Binder design against chorismate mutase

The target was chorismate mutase from Photobacterium sanguinicancri.

Target sequence: MTTYTSPASQDLFTAINLRLSFMKAVALYKATHHQPIEDPLREEIVLNKAKAEAIEKGLNPEQLESFFKAQIAVAKAIQYRHRADWLSLPSSSLPRDLQNDIHPTLITLGSSITEHIADYIRENRALTSSDFDAFNQTITTKHVTDRDKQLLFMALVAIKNND

Starting binder, a 77-residue miniprotein: DDEEEELQELAQEIFSFLVKDKELSESDVRYLIRAIKRLRRHPQGRGAARLAYRLLYDIVEKNGDSDFARRIRRSLR

Backbone model:
């Protein structure tokens, strides 16, 4: 393996992709229950948890927050794109429980992402542009655009230790 | 495409099951091990399978069952 061999970065990218992949289930629940995609209260909870975990793990909390803001923005875009698809091809699937199933899973994945970022930075000074090809290949969630991937990766690369 | 979406749905099912706020029974763990192995069978599922294995192991180990955690590690070898 001549370009990139670290399991830590691959696990990080996999966790990001997995978290994004739940946005179809979130969108289905919200469509079924006539709820808006924007949920400012929950978004604030996610950002506050990310900042607190950044402090615990020795990461810059503002930079980690900016990455989670990018994830939230992409997550909402994915949800809108599914909702647009369903206008002409409605889903007949039953939605998963948002509060008791999906949200706890997203919280756990968010914490896993933060932990992997901290571990990767501790072992390697930072992610660089050379990691983008692996990131791009790992993010396979439907309705994630190339621009979304660039936004996420740029925010991810910006995260440094708090020192 | 269809296979990639099926793998993604399987990964979602595994992770949702793992994070539910209840104790995992031995039958739950057996189901999870089989599901993780199905996911790992495909190259595109190996990353998610590794994450799921680590989470399952952490849950069992935090509950203080080191023998059970070792059995899980052997099963997912």
């Amino acid at each position: 393996m001549t370009t990139y061999t670290s399991p830590a970065s691959q696990d990080l990218f996999t966790a990001i992709n997995l978290r994004l992949s739940f946005m179809k289930a979130v969108a289905l629940y919200k469509a079924t229950h006539h709820q808006p995609i924007e949920d400012p209260l929950r978004e604030e909870i996610v950002l506050n948890k990310a900042k607190a975990e950044a402090i615990e793990k020795g990461l810059n909390p503002e930079q980690l927050e900016s990455f989670f803001k990018a994830q939230i923005a992409v997550a909402k875009a994915i949800q809108y794109r599914h909702r647009a698809d369903w206008l002409s091809l409605p889903s007949s699937s039953l939605p998963r429980d948002l509060q008791n199933d999906i949200h706890p899973t997203l919280i756990t994945l968010g914490s896993s992402i933060t932990e992997h970022i901290a571990d990767y930075i501790r072992e390697n000074r930072a992610l660089t542009s050379s990691d983008f090809d692996a990131f791009n290949q790992t993010i396979t969630t439907k309705h994630v655009t190339d621009r979304d991937k660039q936004l996420l990766f740029m925010a991810l690369v910006a995260i440094k230790n708090n020192d | 495409d269809d296979e990639e979406e099926e793998l993604q749905e399987l990964a979602q099912e595994i992770f949702s099951f793992l994070v539910k706020d209840k104790e995992l029974s031995e039958s739950d763990v057996r189901y999870l091990i089989r599901a993780i192995k199905r996911l790992r069978r495909h190259p595109q599922g190996r990353g998610a399978a590794r994450l799921a294995y680590r989470l399952l192991y952490d849950i069992v180990e935090k509950n203080g069952d080191s023998d059970f955690a070792r059995r899980i590690r052997r099963s997912l070898r």

All structures, and all judgments of whether binding rose, fell or held, were computed rather than measured.

F15→W gave a worse binder in the prediction. The binder's F15, on helix 1, had rested against target L18 and L109. Tryptophan kept both and also reached target T105 and S112. The added contacts did not explain the loss, though the larger ring may have fitted awkwardly.

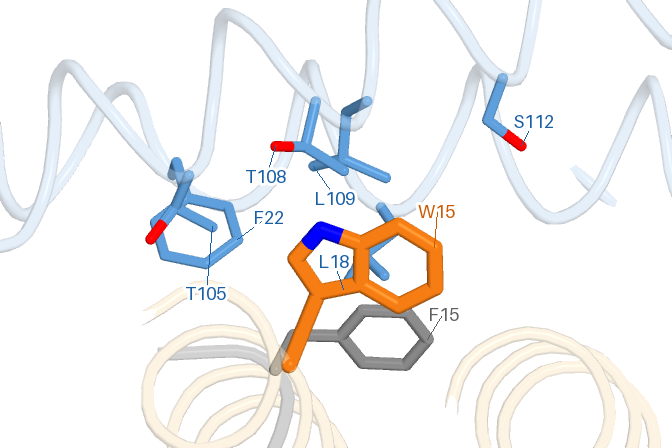
F15→W near target L18, T105, L109 and S112, with the old side chain gray, the new one orange and target residues blue. Here and below, any dashes link polar atoms that lie close in one sampled model; some don't hold up in repeat predictions, and the text doesn't count them.

The E4→D/Q12→G/A48→E/R50→A variant was expected to bind far less tightly than the starting design. It had no reliable binding pose. Q12 had hydrogen-bonded to target S21 and lain against target F22, while R50, on helix 3, had formed a salt bridge with target D11. Glycine and alanine could supply neither side-chain interaction, but no single replacement could be blamed.

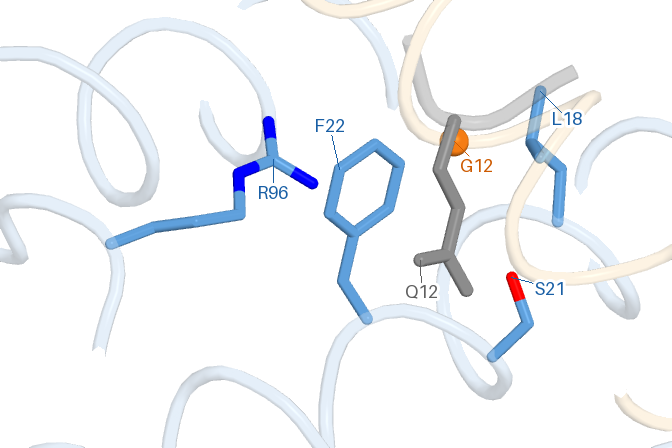
Q12→G near target L18, S21, F22 and R96.

The computed affinity of the Q12→R/F15→I/G47→L/R54→N variant came out far behind the start. The model could not place it with confidence. Plausible costs included a positive charge near target R96, loss of the aromatic ring against target L18 and L109, and loss of R54's salt bridge to target D11.

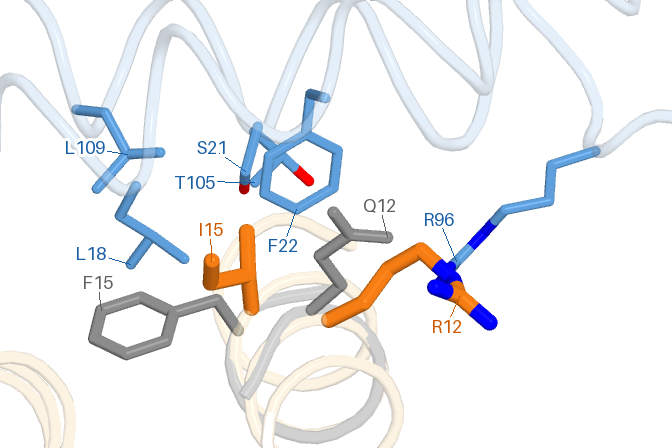
Q12→R/F15→I laid onto the earlier pose, near target L18, S21, R96 and L109.

With E5→N/Q12→N/F15→Y/L51→A applied, predicted binding was greatly reduced. The pose was again uncertain. E5 had paired with target K24, and L51 had covered target D11, T14 and A15. The replacements removed that charge and most of that cover, shortened the amide at 12 and added a hydroxyl near the target's leucines.

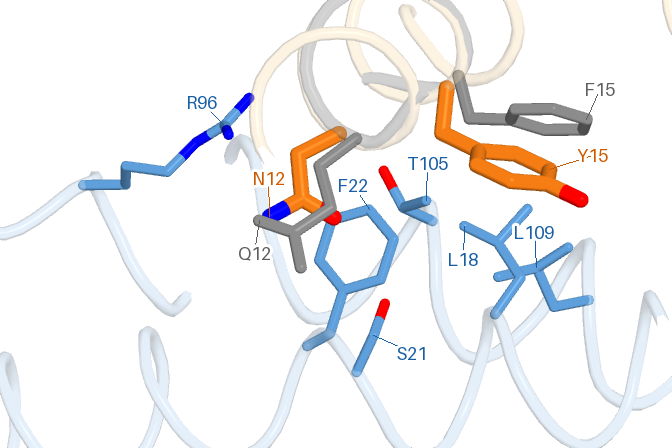
F15→Y/Q12→N laid onto the earlier pose, near target L18, S21, F22 and L109.

The Q8→L/F15→A/R50→E/L51→M variant looked like a much worse binder in the model. No dependable pose emerged. Alanine probably left a gap where F15 had met the target's leucines, and glutamate at 50 would be expected to repel target D11.

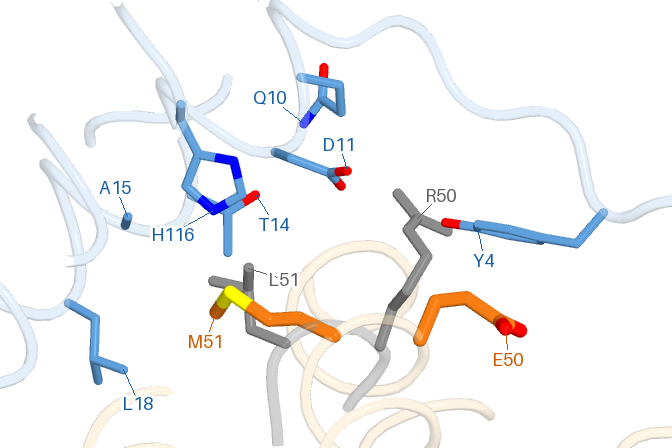
L51→M/R50→E near target D11, T14 and A15.

All told, the K20→R/A48→L variant was predicted to bind more weakly than the start. Binder position 20, in a loop, made no lasting contact with either side chain. On helix 3, A48 had only grazed target T14, whereas leucine settled against target T14 and L18. Binder V19 also gained target P104, so the contacts left the decline unexplained.

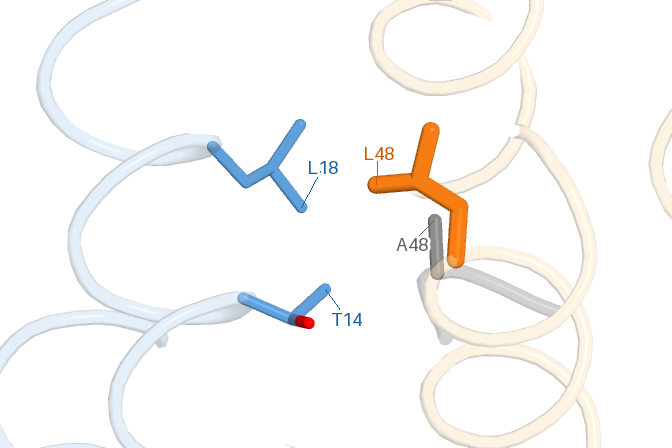
A48→L near target T14 and L18.

R50→T also gave a worse predicted binder. The short, neutral threonine scarcely reached target D11, where arginine had made a salt bridge. Losing that charge pair was the likely cost, and a new hydrogen bond from binder Q12 to target R96 did not make up for it.

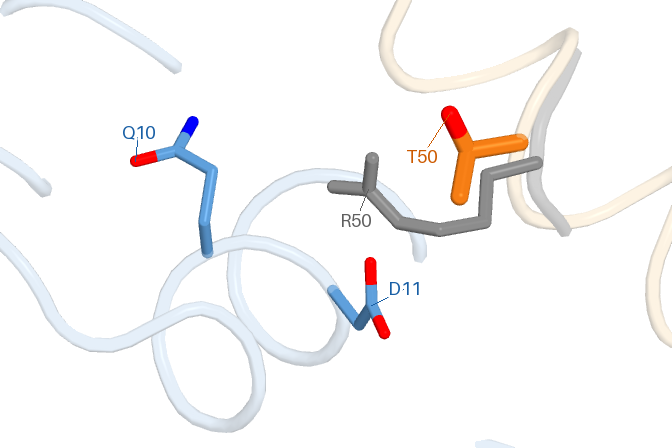
R50→T near target Q10 and D11.

The V19→A/L55→Q variant was expected to bind more tightly than the start, and became the best design so far. On helix 1, V19 had touched target T105 and T108, while alanine kept only T105. On helix 3, L55 had leaned on target T108, while glutamine just brushed target T108, L109 and S112. Binder Q12 lost a hydrogen bond to target S21. Less hydrophobic bulk may have suited this hydroxyl-rich patch, although neither replacement was tested alone.

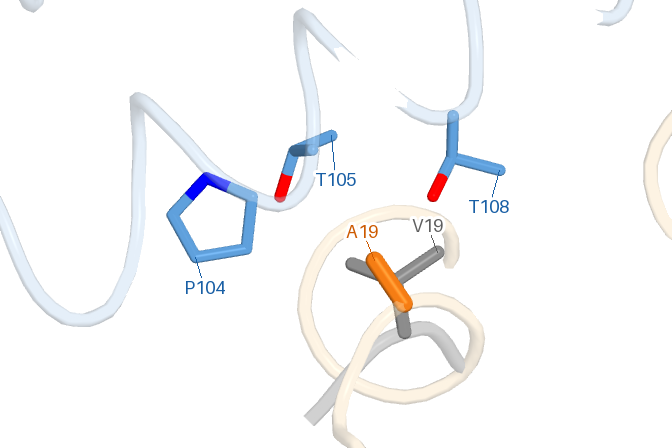
V19→A near target P104, T105 and T108.

The computed affinity of the E4→I/Y57→N variant came out about even with the best design so far. Neither position held a steady contact before or after, which probably explained the tolerance. Binder Q12 regained its bond to target S21, but the replacements were not kept.

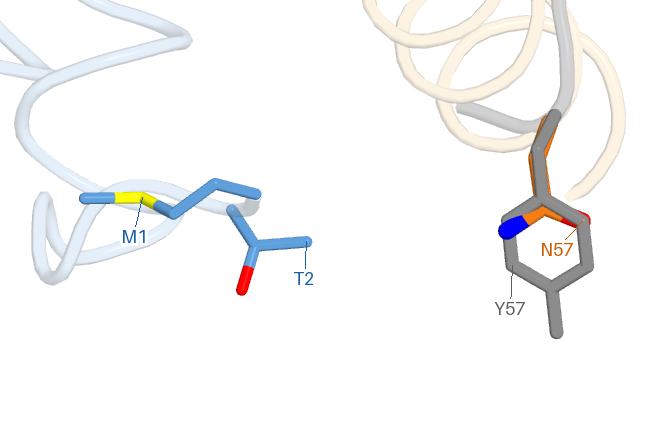
Y57→N near target M1 and T2.

With A48→L applied alone to the best design so far, modelled binding was sharply reduced. Leucine pressed against target T14, A15 and L18, and the binder shifted. Binder E4, L7 and Q8 found new contacts, but E5 lost its salt bridge to target K24, Q12 its bond to the backbone of target S21, and F15 its hold on target L18. In this setting the extra bulk seemed to displace helix 1.

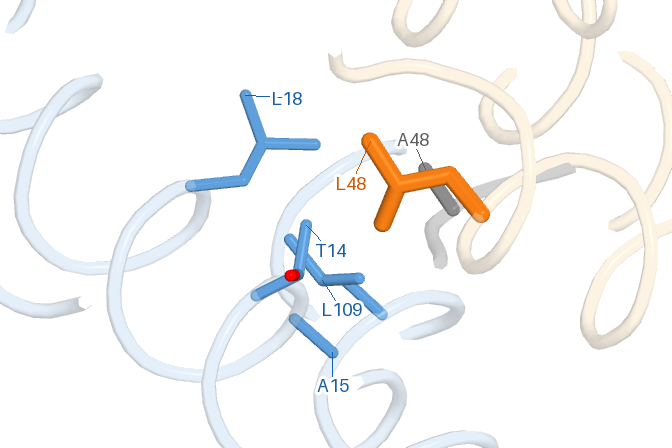
A48→L with the old binder laid onto the new pose, near target T14, A15 and L18.

The F15→W/A48→L variant looked like a better binder in the prediction, and became the best design so far. Tryptophan extended the phenylalanine's contacts with target L18 and L109 to T108 and S112, while leucine covered target T14 and L18. Binder Q12 recovered its bond to target S21, although binder D58 came close to the similarly charged target E115. Each replacement had appeared in poorer variants, so context mattered. The two may have packed around target L18 as a pair, and the earlier changes at 19 and 55 may have made room for the ring, which now met target T108 instead of T105.

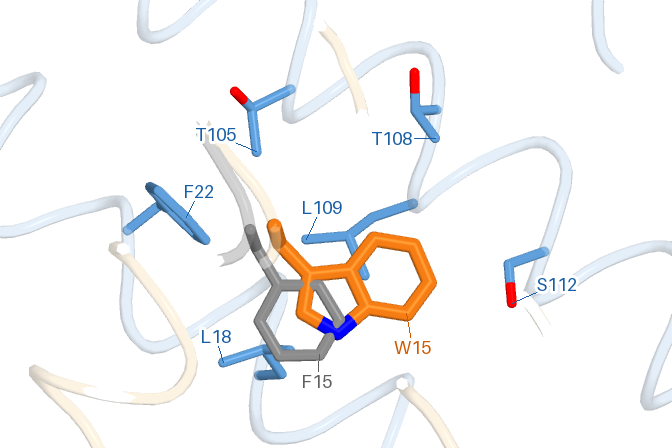
F15→W near target L18, T108, L109 and S112.

All told, the Q8→T variant was predicted to bind more strongly, and it was carried forward. Glutamine, on helix 1, had rested on target S21, whereas threonine only skimmed target L18 and S21. Binder A11 now met target L18, suggesting that the shorter side chain let the helix settle closer.

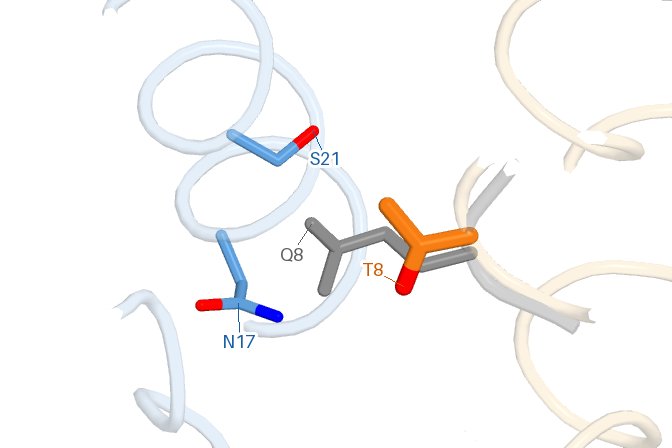
Q8→T near target N17 and S21.

E4→S/A11→L/Q12→E/W15→L gave a far worse binder in the model. It could not be placed reliably. In the best design so far, E4 had hydrogen-bonded to target T140, Q12 to target S21 and R96, and both A11 and W15 had touched target L18. Leucine may have crowded position 11 and underfilled position 15, while glutamate lacked glutamine's hydrogen-bond donor.

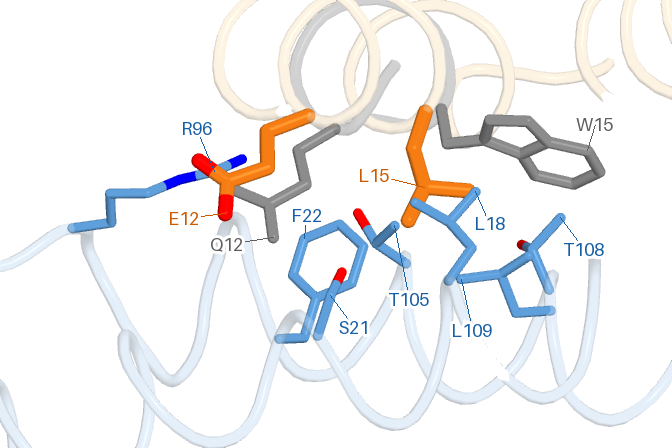
W15→L/Q12→E laid onto the earlier pose, near target L18, S21, R96 and L109.

The D2→E/R41→A/R46→Q/Y53→F variant was expected to bind about as well as the best design so far, and was not kept. These positions, spread over three helices, never engaged the target steadily. Binder A11 lost target L18 at no evident cost, which cast doubt on that contact's importance.

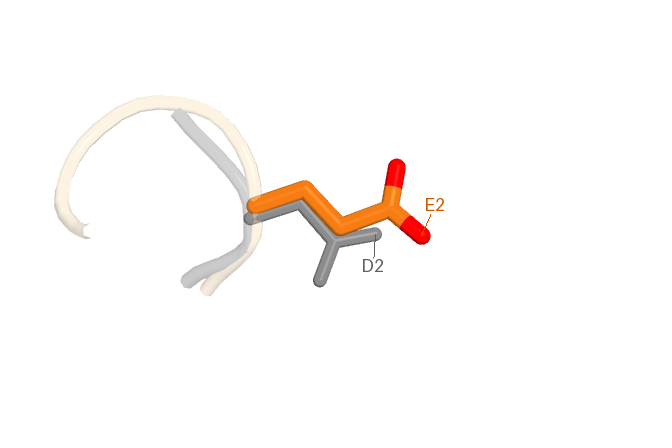
D2→E, with no target residue close enough to be drawn.

The computed affinity of the G47→N/R50→T/R54→K/Y57→L variant came out ahead, making it the best design so far. Along helix 3, asparagine lay against target Q10 and T14, where glycine had hardly touched T14. Threonine again gave up the salt bridge to target D11, but lysine now supplied one, whereas R54 had been engaged with target H116 and D119. Binder L51 gained target H116, A11 lost target L18, and position 57 stayed clear of the target. The handover of D11 may explain why R50→T was tolerated here, though no replacement could be credited individually.

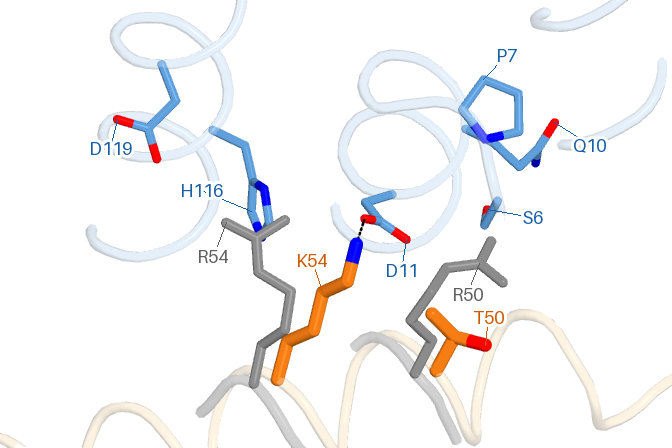
R54→K/R50→T near target D11, H116 and D119.

With W15→I/S16→F applied, predicted binding was greatly reduced. No trustworthy pose was found. Isoleucine was unlikely to span the tryptophan's patch from target L18 to S112, and phenylalanine put a bulky ring where S16 had hydrogen-bonded to target D101.

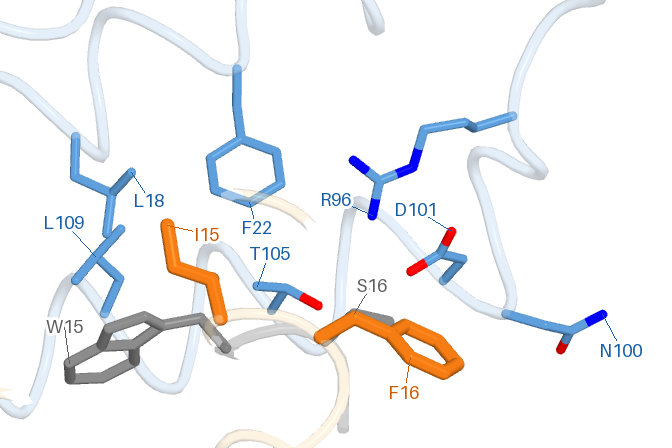
W15→I/S16→F laid onto the earlier pose, near target L18, R96, D101 and L109.

The Q12→R/A19→P/N47→H/L51→T variant looked like a much worse binder in the model. Its placement was unresolved. Arginine could have repelled target R96, proline could have distorted helix 1 beside target T105 and T108, and threonine offered less nonpolar surface than L51 to target T14 and A15.

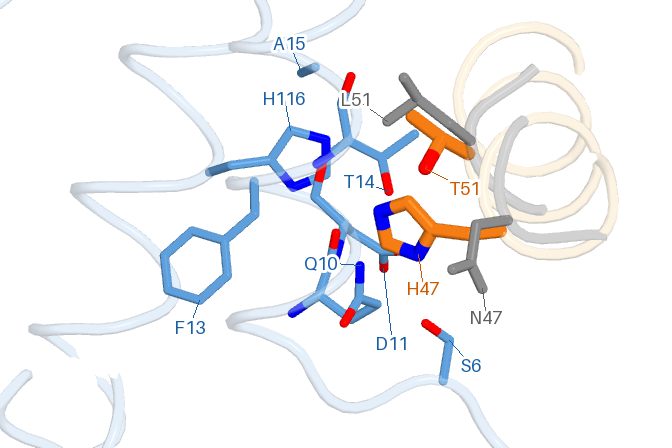
L51→T/N47→H laid onto the earlier pose, near target Q10, D11, T14, A15 and H116.

All told, the L48→I variant was predicted to bind more weakly than the best design so far. Isoleucine still met target T14 and L18, but binder W15 lost target T108 and S112, and L51 lost target H116. Branching nearer the backbone apparently disturbed the neighboring packing.

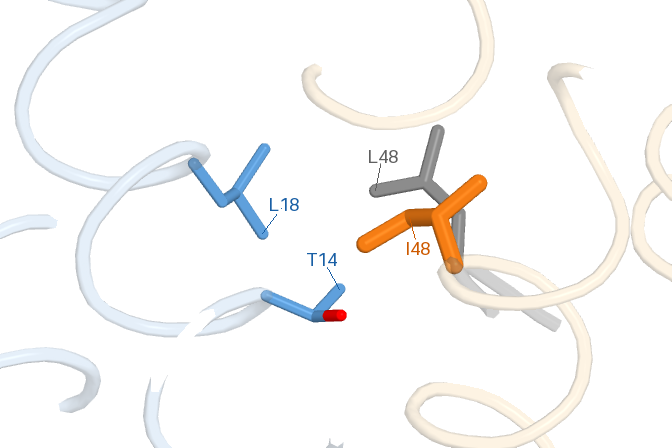
L48→I near target T14 and L18.

The best design overall carried Q8→T/F15→W/V19→A/G47→N/A48→L/R50→T/R54→K/L55→Q/Y57→L. It was predicted to bind far better than the start, with a confidently modelled interface.

Final binder: DDEEEELTELAQEIWSFLAKDKELSESDVRYLIRAIKRLRRHPQGRNLATLAYKQLLDIVEKNGDSDFARRIRRSLR

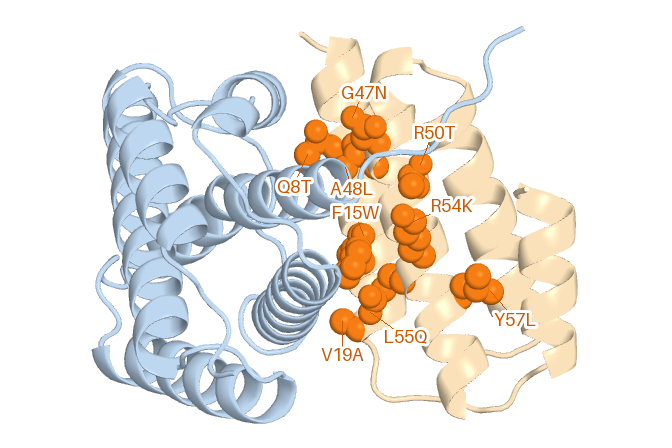
The final complex, with the target pale blue, the binder pale orange and side chains that differ from the start shown as orange spheres.

The predictions favored a nonpolar core around target L18 and L109, formed by binder W15 and L48 together, with L51 alongside on target T14 and A15. Leucine suited position 48 better than isoleucine, but helped only in the company of W15. Smaller residues did well at binder positions 8 and, together with a polar Q55, 19. Around the core, the favored design placed binder Q12 at target S21, F22 and R96, S16 at target D101, E5 at target K24 and N47 at target Q10 and T14. It also kept a positive charge on target D11, finally supplied by K54.

The predictions argued against giving up that salt bridge, or adding bulk at only one of positions 15 and 48. Every variant that replaced Q12 or L51, or put a nonaromatic residue at 15, lost its reliable pose, although each carried other changes too. Variants confined to positions away from the target made little predicted difference.